User: The target is the exodeoxyribonuclease 7 small subunit of Listeria monocytogenes serotype 4b: MATKKKTFEEAIAELETIVEALENGSASLEDSLDMYQKGIELTKLCQDKLQSAEKRMAKVVTDAGEEIPFEADGE

The starting binder is a nanobody, numbered sequentially along its chain: QVQLVESGGGMVQPGGSLRLSCAASGFRFRYYDMSWVRRAPGKGPEWVSDITLLLGPTYYADSVKGRFTISRDNAKNTLYLQMNSLKPEDTALYYCVKLKGIYMSPGDSWGQGTQVTVSS

Predicted structure:
């Protein structure tokens, strides 16, 4: 049994909901900590997706050639 | 402690509709993601749908997308699954699940399930 993996946009939407809930201030300490822990899981997922996107962007720029060659050399 | 009691199952003809309910108690329902999972005879559990805490996003398995709608009433501590255009392959025991994290895990709490049978 497997749940589908979340997209970056889906994770952001869930984080926004958690932030609103925590800012409301009505949750008990225990419930707030549970929501915070979920927030940490979502943040990690977002970080992993951003790292993958940055690596792909760096490859695209390199393959297309550098506009300023001196910045691209290893000096 | 945590209790999840499903209801609303039954026998229905193909193309029919059913609405499942899950009465939750023993925790602050509104602050937790909830899930519906089903188990067909002789098969392992199959994820059906998730709804996130408060009124956050909902998610569906491809096999039910467009036919099933998950919802929650946080004032009544109740989770719902509206099932339309039912097919024989939807026959299963449907469980309400309280999720601890963003994905299902062994520490999640499960109800005892409600039987849905789709047969002509």
């Amino acid at each position: 049994m497997a749940t589908k993996k979340k997209t970056f946009e889906e994770a952001i939407a869930e984080l926004e909901t958690i932030v609103e809930a925590l800012e409301n201030g009505s949750a008990s300490l225990e419930d707030s900590l549970d929501m915070y822990q979920k927030g940490i899981e979502l943040t990690k997922l977002c970080q992993d997706k951003l790292q993958s996107a940055e690596k792909r962007m760096a490859k695209v720029v390199t393959d297309a050639g550098e506009e300023i060659p001196f910045e691209a050399d290893g000096e | 402690q945590v209790q999840l009691v499903e209801s609303g199952g039954g026998m229905v003809q193909p193309g029919g509709s059913l609405r499942l309910s899950c009465a939750a108690s023993g925790f602050r329902f509104r602050y937790y993601d909830m899930s519906w999972v089903r188990r067909a005879p002789g098969k392992g559990p199959e994820w059906v749908s998730d709804i996130t805490l408060l009124l956050g996003p909902t998610y569906y398995a491809d096999s039910v997308k467009g036919r099933f709608t998950i919802s929650r009433d946080n004032a009544k501590n109740t989770l719902y699954l509206q099932m339309n255009s039912l097919k024989p392959e939807d026959t299963a025991l449907y469980y309400c699940v309280k999720l601890k994290g963003i994905y299902m895990s062994p520490g999640d709490s499960w109800g005892q399930g409600t039987q849905v049978t789709v047969s002509s």

Advisor: The structures and binding effects discussed here are computed predictions, not experimental measurements.

User: Binder Ile102, in CDR3, rests against target Lys6, Lys38, Glu41 and Leu42, with a backbone hydrogen bond to Glu41. Is Ile102→Ala something I'd regret ordering?

Advisor: No, predicted binding improves, and this becomes the baseline. Alanine gives up target Lys6 but keeps the other contacts, including the backbone bond. Binder Tyr59 now reaches target Lys4 and Lys6, and binder Lys100 meets target Asp34. Removing a branched, hydrophobic side chain may let the loop settle more comfortably among these mostly charged residues.

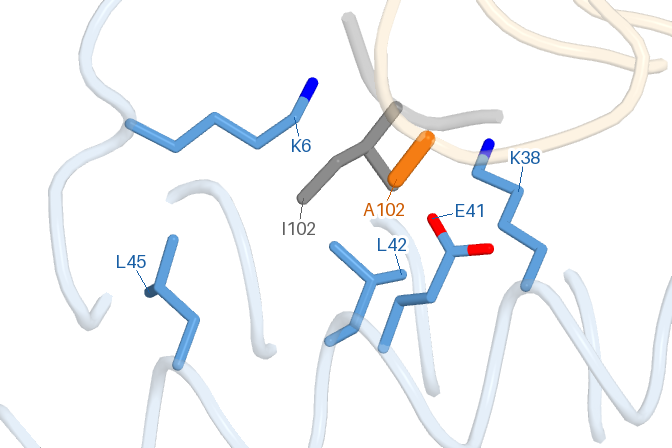
Ile102→Ala, with the old side chain in gray, the new one in orange, and target Lys6, Lys38, Glu41, Leu42 and Leu45 in blue. In every panel, a dashed line is a polar contact in that particular model; some don't hold up in repeat predictions, and the text doesn't count them.

User: Next door, binder Gly101 only grazes target Lys38 and Glu41. How does Gly101→Asn alter recognition of the target?

Advisor: Predicted recognition worsens sharply, so glycine stays. Asparagine lies against target Glu41, but binder Pro45, Trp47 and Leu53 lose contact with target Met1, Lys4 and Met35 respectively, although new polar contacts form elsewhere. The loop may need a backbone shape or a tight fit that glycine allows.

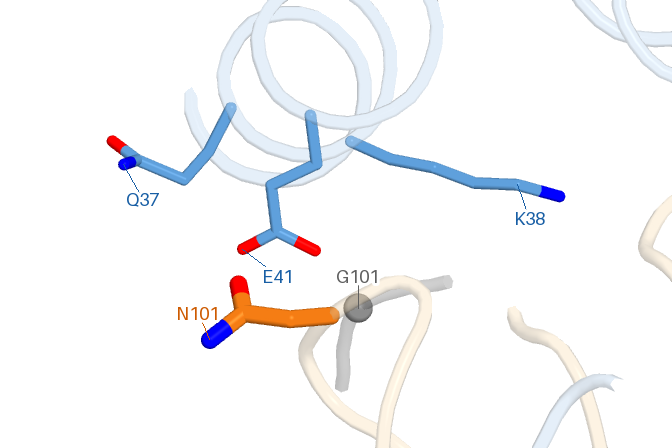
Gly101→Asn beside target Gln37, Lys38 and Glu41.

User: Binder Leu53, in CDR2, touches target Ile18 and Met35. Explain what Leu53→Val does to binding.

Advisor: It leaves predicted binding about the same, and the baseline stands. Valine loses both hydrophobic partners and only brushes target Lys38, which suggests that the leucine's packing contributes little overall.

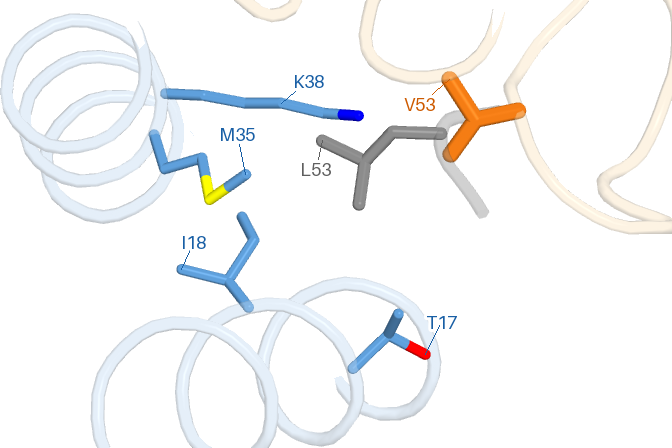
Leu53→Val with target Thr17, Ile18, Met35 and Lys38.

User: Binder Ala102 sits against target Lys38, Glu41 and Leu42, its backbone bonded to Glu41. What would you anticipate from Ala102→Asn?

Advisor: Essentially no change in predicted binding, so alanine remains. Asparagine hydrogen-bonds to target Lys6, Glu41 and the backbone of Lys38, while its own backbone bonds to Lys4 and Glu41. A polar side chain seems to suit the site, but the new bonds may only repay the cost of shedding water.

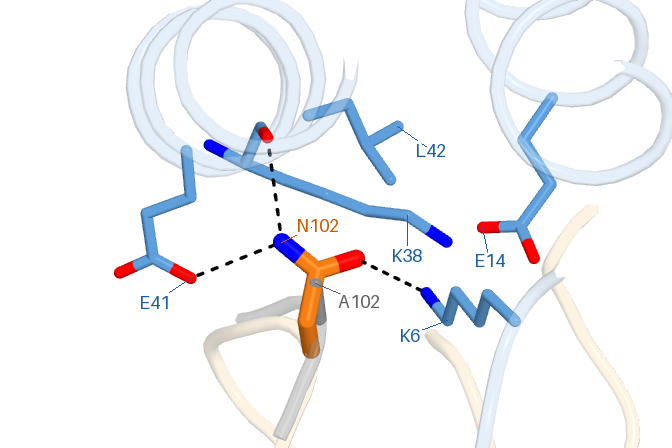
Ala102→Asn among target Lys6, Glu14, Lys38, Glu41 and Leu42.

User: Leu53→Gly removes the binder side chain that meets target Ile18 and Met35. Would I regret ordering it?

Advisor: Not really; computed binding is about level, though the edit isn't kept. Glycine makes no lasting target contact, while neighbouring binder Leu54 picks up target Ile18 and Ala21. The leucine at 53 again looks dispensable, perhaps helped here by its neighbour filling in.

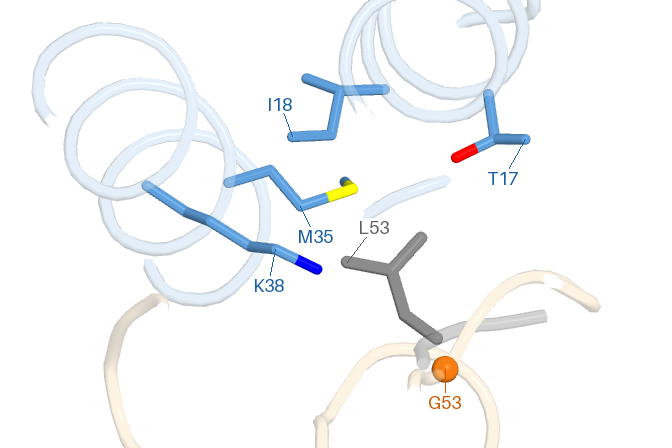
Leu53→Gly near target Thr17, Ile18, Met35 and Lys38.

User: Back at binder Ala102, against target Lys38, Glu41 and Leu42, how does Ala102→Val alter recognition?

Advisor: Modelled recognition worsens, and the baseline keeps alanine. Valine retains target Glu41, Leu42 and the backbone bond, but trades Lys38 for Lys6. Like isoleucine, it is hydrophobic and branches right beside the backbone. Since asparagine is tolerated, those features are likelier culprits than size alone.

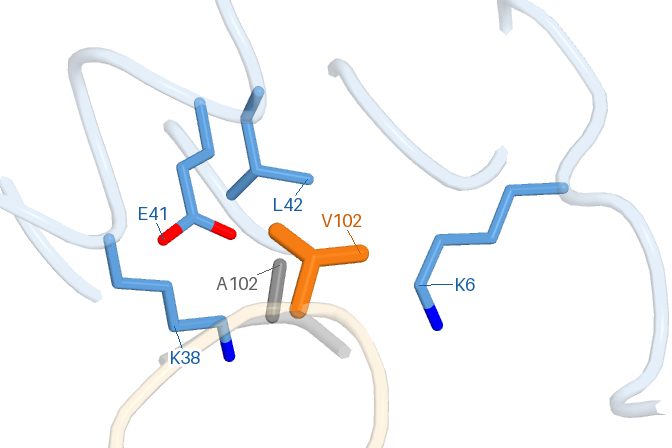
Ala102→Val with target Lys6, Lys38, Glu41 and Leu42.

User: Binder Met104, in CDR3, leans on target Met1. Explain what Met104→Ile does to binding.

Advisor: Binding is predicted to stay much the same, so methionine is retained. Isoleucine hardly reaches target Met1, while a salt bridge appears between binder Asp33 and target Lys4. Met1 lies in a terminal loop that may be mobile, which could make this contact cheap to loosen.

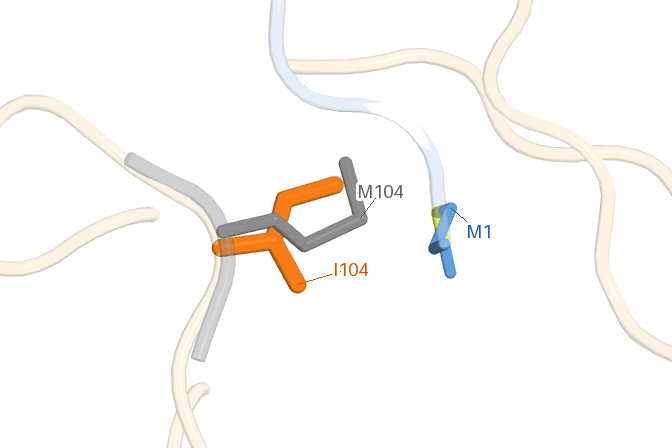
Met104→Ile next to target Met1.

User: Binder Thr52, in CDR2, contacts target Glu14. If you tried Thr52→Ile, what would you anticipate?

Advisor: Essentially no change in computed binding, and the baseline holds. Isoleucine touches the same glutamate, while contacts elsewhere come and go. The threonine's hydroxyl therefore seems unnecessary, and extra hydrophobic bulk brings no evident reward beside a charged residue.

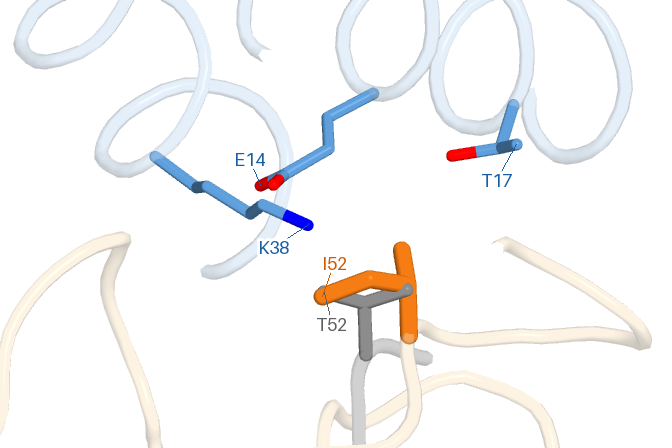
Thr52→Ile alongside target Glu14, Thr17 and Lys38.

User: Binder Tyr103, in CDR3, only skims target Thr3, Lys4, Glu41 and Leu45. Is Tyr103→Leu an order I'd regret?

Advisor: Probably; predicted binding gets worse, so tyrosine stays. Leucine rests on target Thr3 and makes a backbone hydrogen bond to Glu41. However, binder framework residues Pro45 and Trp47 lose target Met1, and Trp47 also loses Lys4. The aromatic ring may help arrange the target's N-terminus against the framework despite its light contacts.

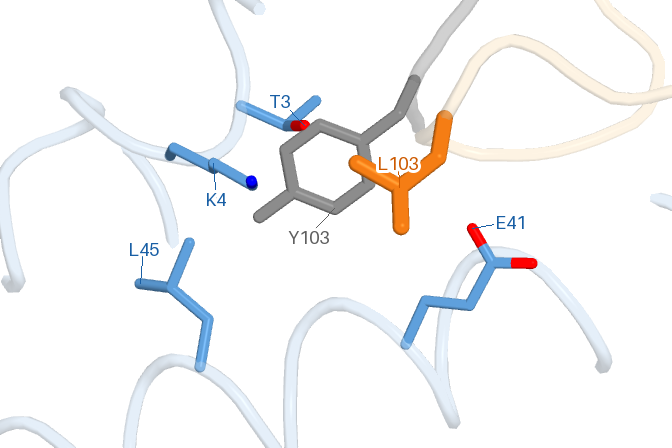
Tyr103→Leu with target Thr3, Lys4, Glu41 and Leu45.

User: Binder Leu54, in CDR2, lies against target Thr17. How does Leu54→Phe alter recognition?

Advisor: Recognition worsens in the prediction, and the edit is dropped. Phenylalanine contacts target Ala21 instead, while binder Lys100 and Ala102 lose their packing against target Asp34 and Glu41. The larger, rigid ring may nudge the binder out of position.

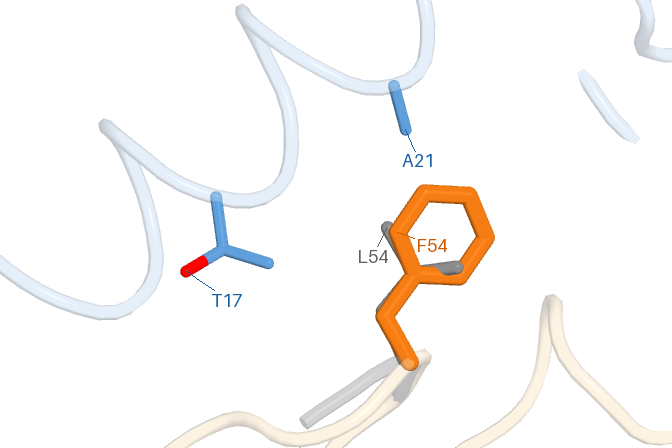
Leu54→Phe beside target Thr17 and Ala21.

User: Binder Tyr59, also in CDR2, spans target Lys4, Lys6, Glu10 and Glu14, hydrogen-bonding to Glu14. Explain what Tyr59→Gln does.

Advisor: It impairs predicted binding, so the baseline is unchanged. Glutamine hydrogen-bonds to target Lys4, Glu10 and Glu14, but keeps close packing only with Lys4 and Glu10. The tyrosine's broad ring probably supports these long side chains in a way that extra hydrogen bonds can't replace.

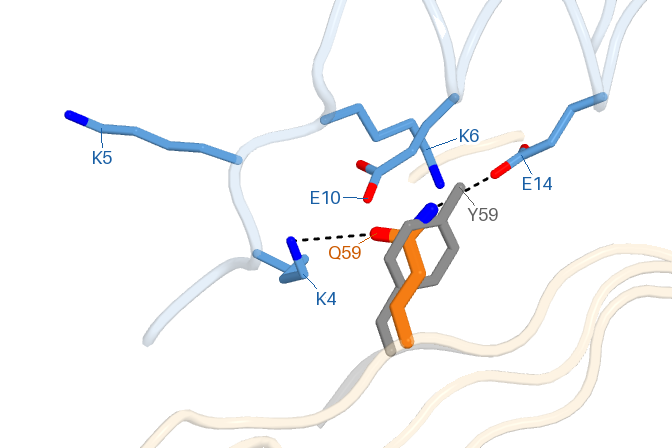
Tyr59→Gln among target Lys4, Lys5, Lys6, Glu10 and Glu14.

User: Binder Arg28, in CDR1, rests against target Asp31. What outcome would you anticipate from Arg28→Thr?

Advisor: A predicted improvement, and Thr28 joins Ala102 in the baseline. Threonine hydrogen-bonds to target Asp31, with no contact changes elsewhere. Arginine forms no salt bridge there in the previous baseline, so a short hydroxyl-bearing side chain may engage the carboxylate at less cost in flexibility.

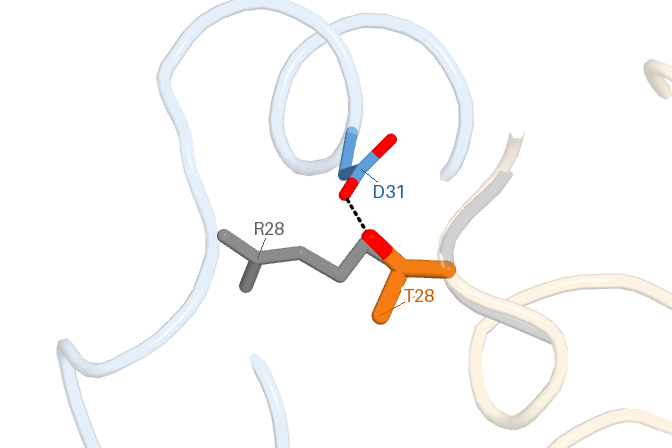
Arg28→Thr facing target Asp31.

User: Binder Ala102 still touches target Lys38, Glu41 and Leu42. Would I regret ordering Ala102→Ile on this baseline?

Advisor: Probably; modelled binding gets worse, so alanine is kept. Isoleucine preserves those contacts and adds a backbone bond to target Thr3, but binder Tyr59 loses target Lys4 and binder Pro45 loses target Met1. This fits the idea that a branched hydrophobic residue here disturbs the wider interface.

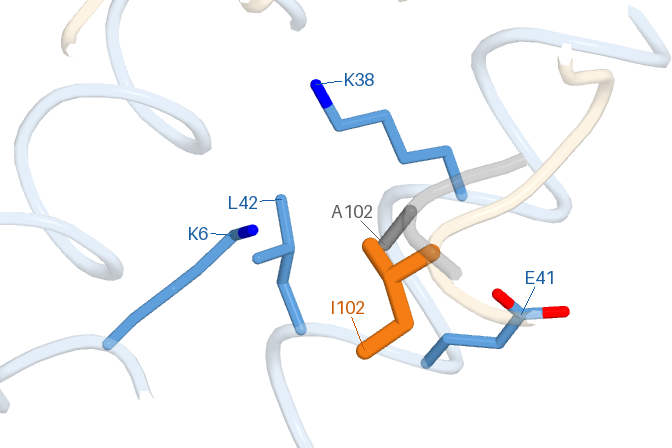
Ala102→Ile near target Lys6, Lys38, Glu41 and Leu42.

User: In this baseline, binder Leu53 contacts target Met35. How does Leu53→Pro alter recognition?

Advisor: Predicted recognition improves, and proline enters the baseline. It only brushes target Lys38, but binder Asp50 gains a salt bridge to target Lys4, and binder Pro57 shifts from target Glu14 to Glu10. Valine and glycine bring no gain on the earlier baseline, so the benefit may come from proline constraining the CDR2 backbone.

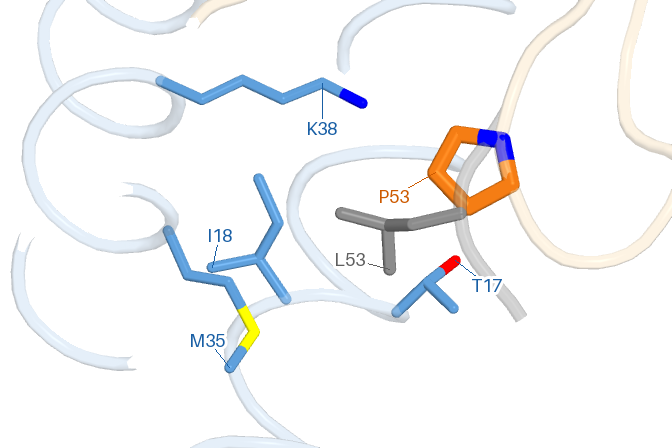
Leu53→Pro with target Thr17, Ile18, Met35 and Lys38.

User: Which design is best overall?

Advisor: The one combining Arg28→Thr, Leu53→Pro and Ile102→Ala, which has a confidently modelled interface and is predicted to bind far better than the start: QVQLVESGGGMVQPGGSLRLSCAASGFTFRYYDMSWVRRAPGKGPEWVSDITPLLGPTYYADSVKGRFTISRDNAKNTLYLQMNSLKPEDTALYYCVKLKGAYMSPGDSWGQGTQVTVSS

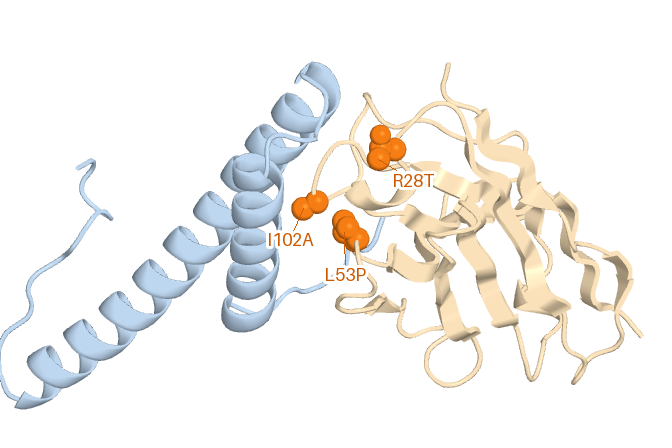
The whole final complex, with the target pale blue, the binder pale orange and the side chains that differ from the start as orange spheres.

User: What does this target want from a binder?

Advisor: The predictions favor polar partners for its charged residues, supported by aromatic packing. Binder Thr28 and Tyr32 hydrogen-bond to target Asp31, and binder Tyr32 and Lys100 engage target Asp34. Binder Asp33 and Asp50 form salt bridges with target Lys38 and Lys4. Among the rings, binder Tyr31 covers target Ala27 and Met35, binder Trp47 holds the target's N-terminus, and binder Tyr59 spans target Lys4 to Lys6 and Glu10. Of these binder positions, only 28 and 59 are tested by edits.

The predictions also favor residues that seem to shape the binder's loops: proline at 53, glycine at 101 and alanine at 102, where asparagine is tolerated too. Positions 52 and 104 accept isoleucine without gain. They argue against asparagine at 101 above all, and against valine or isoleucine at 102, phenylalanine at 54, and trading the tyrosines at 59 and 103 for glutamine and leucine, even when the replacement adds hydrogen bonds.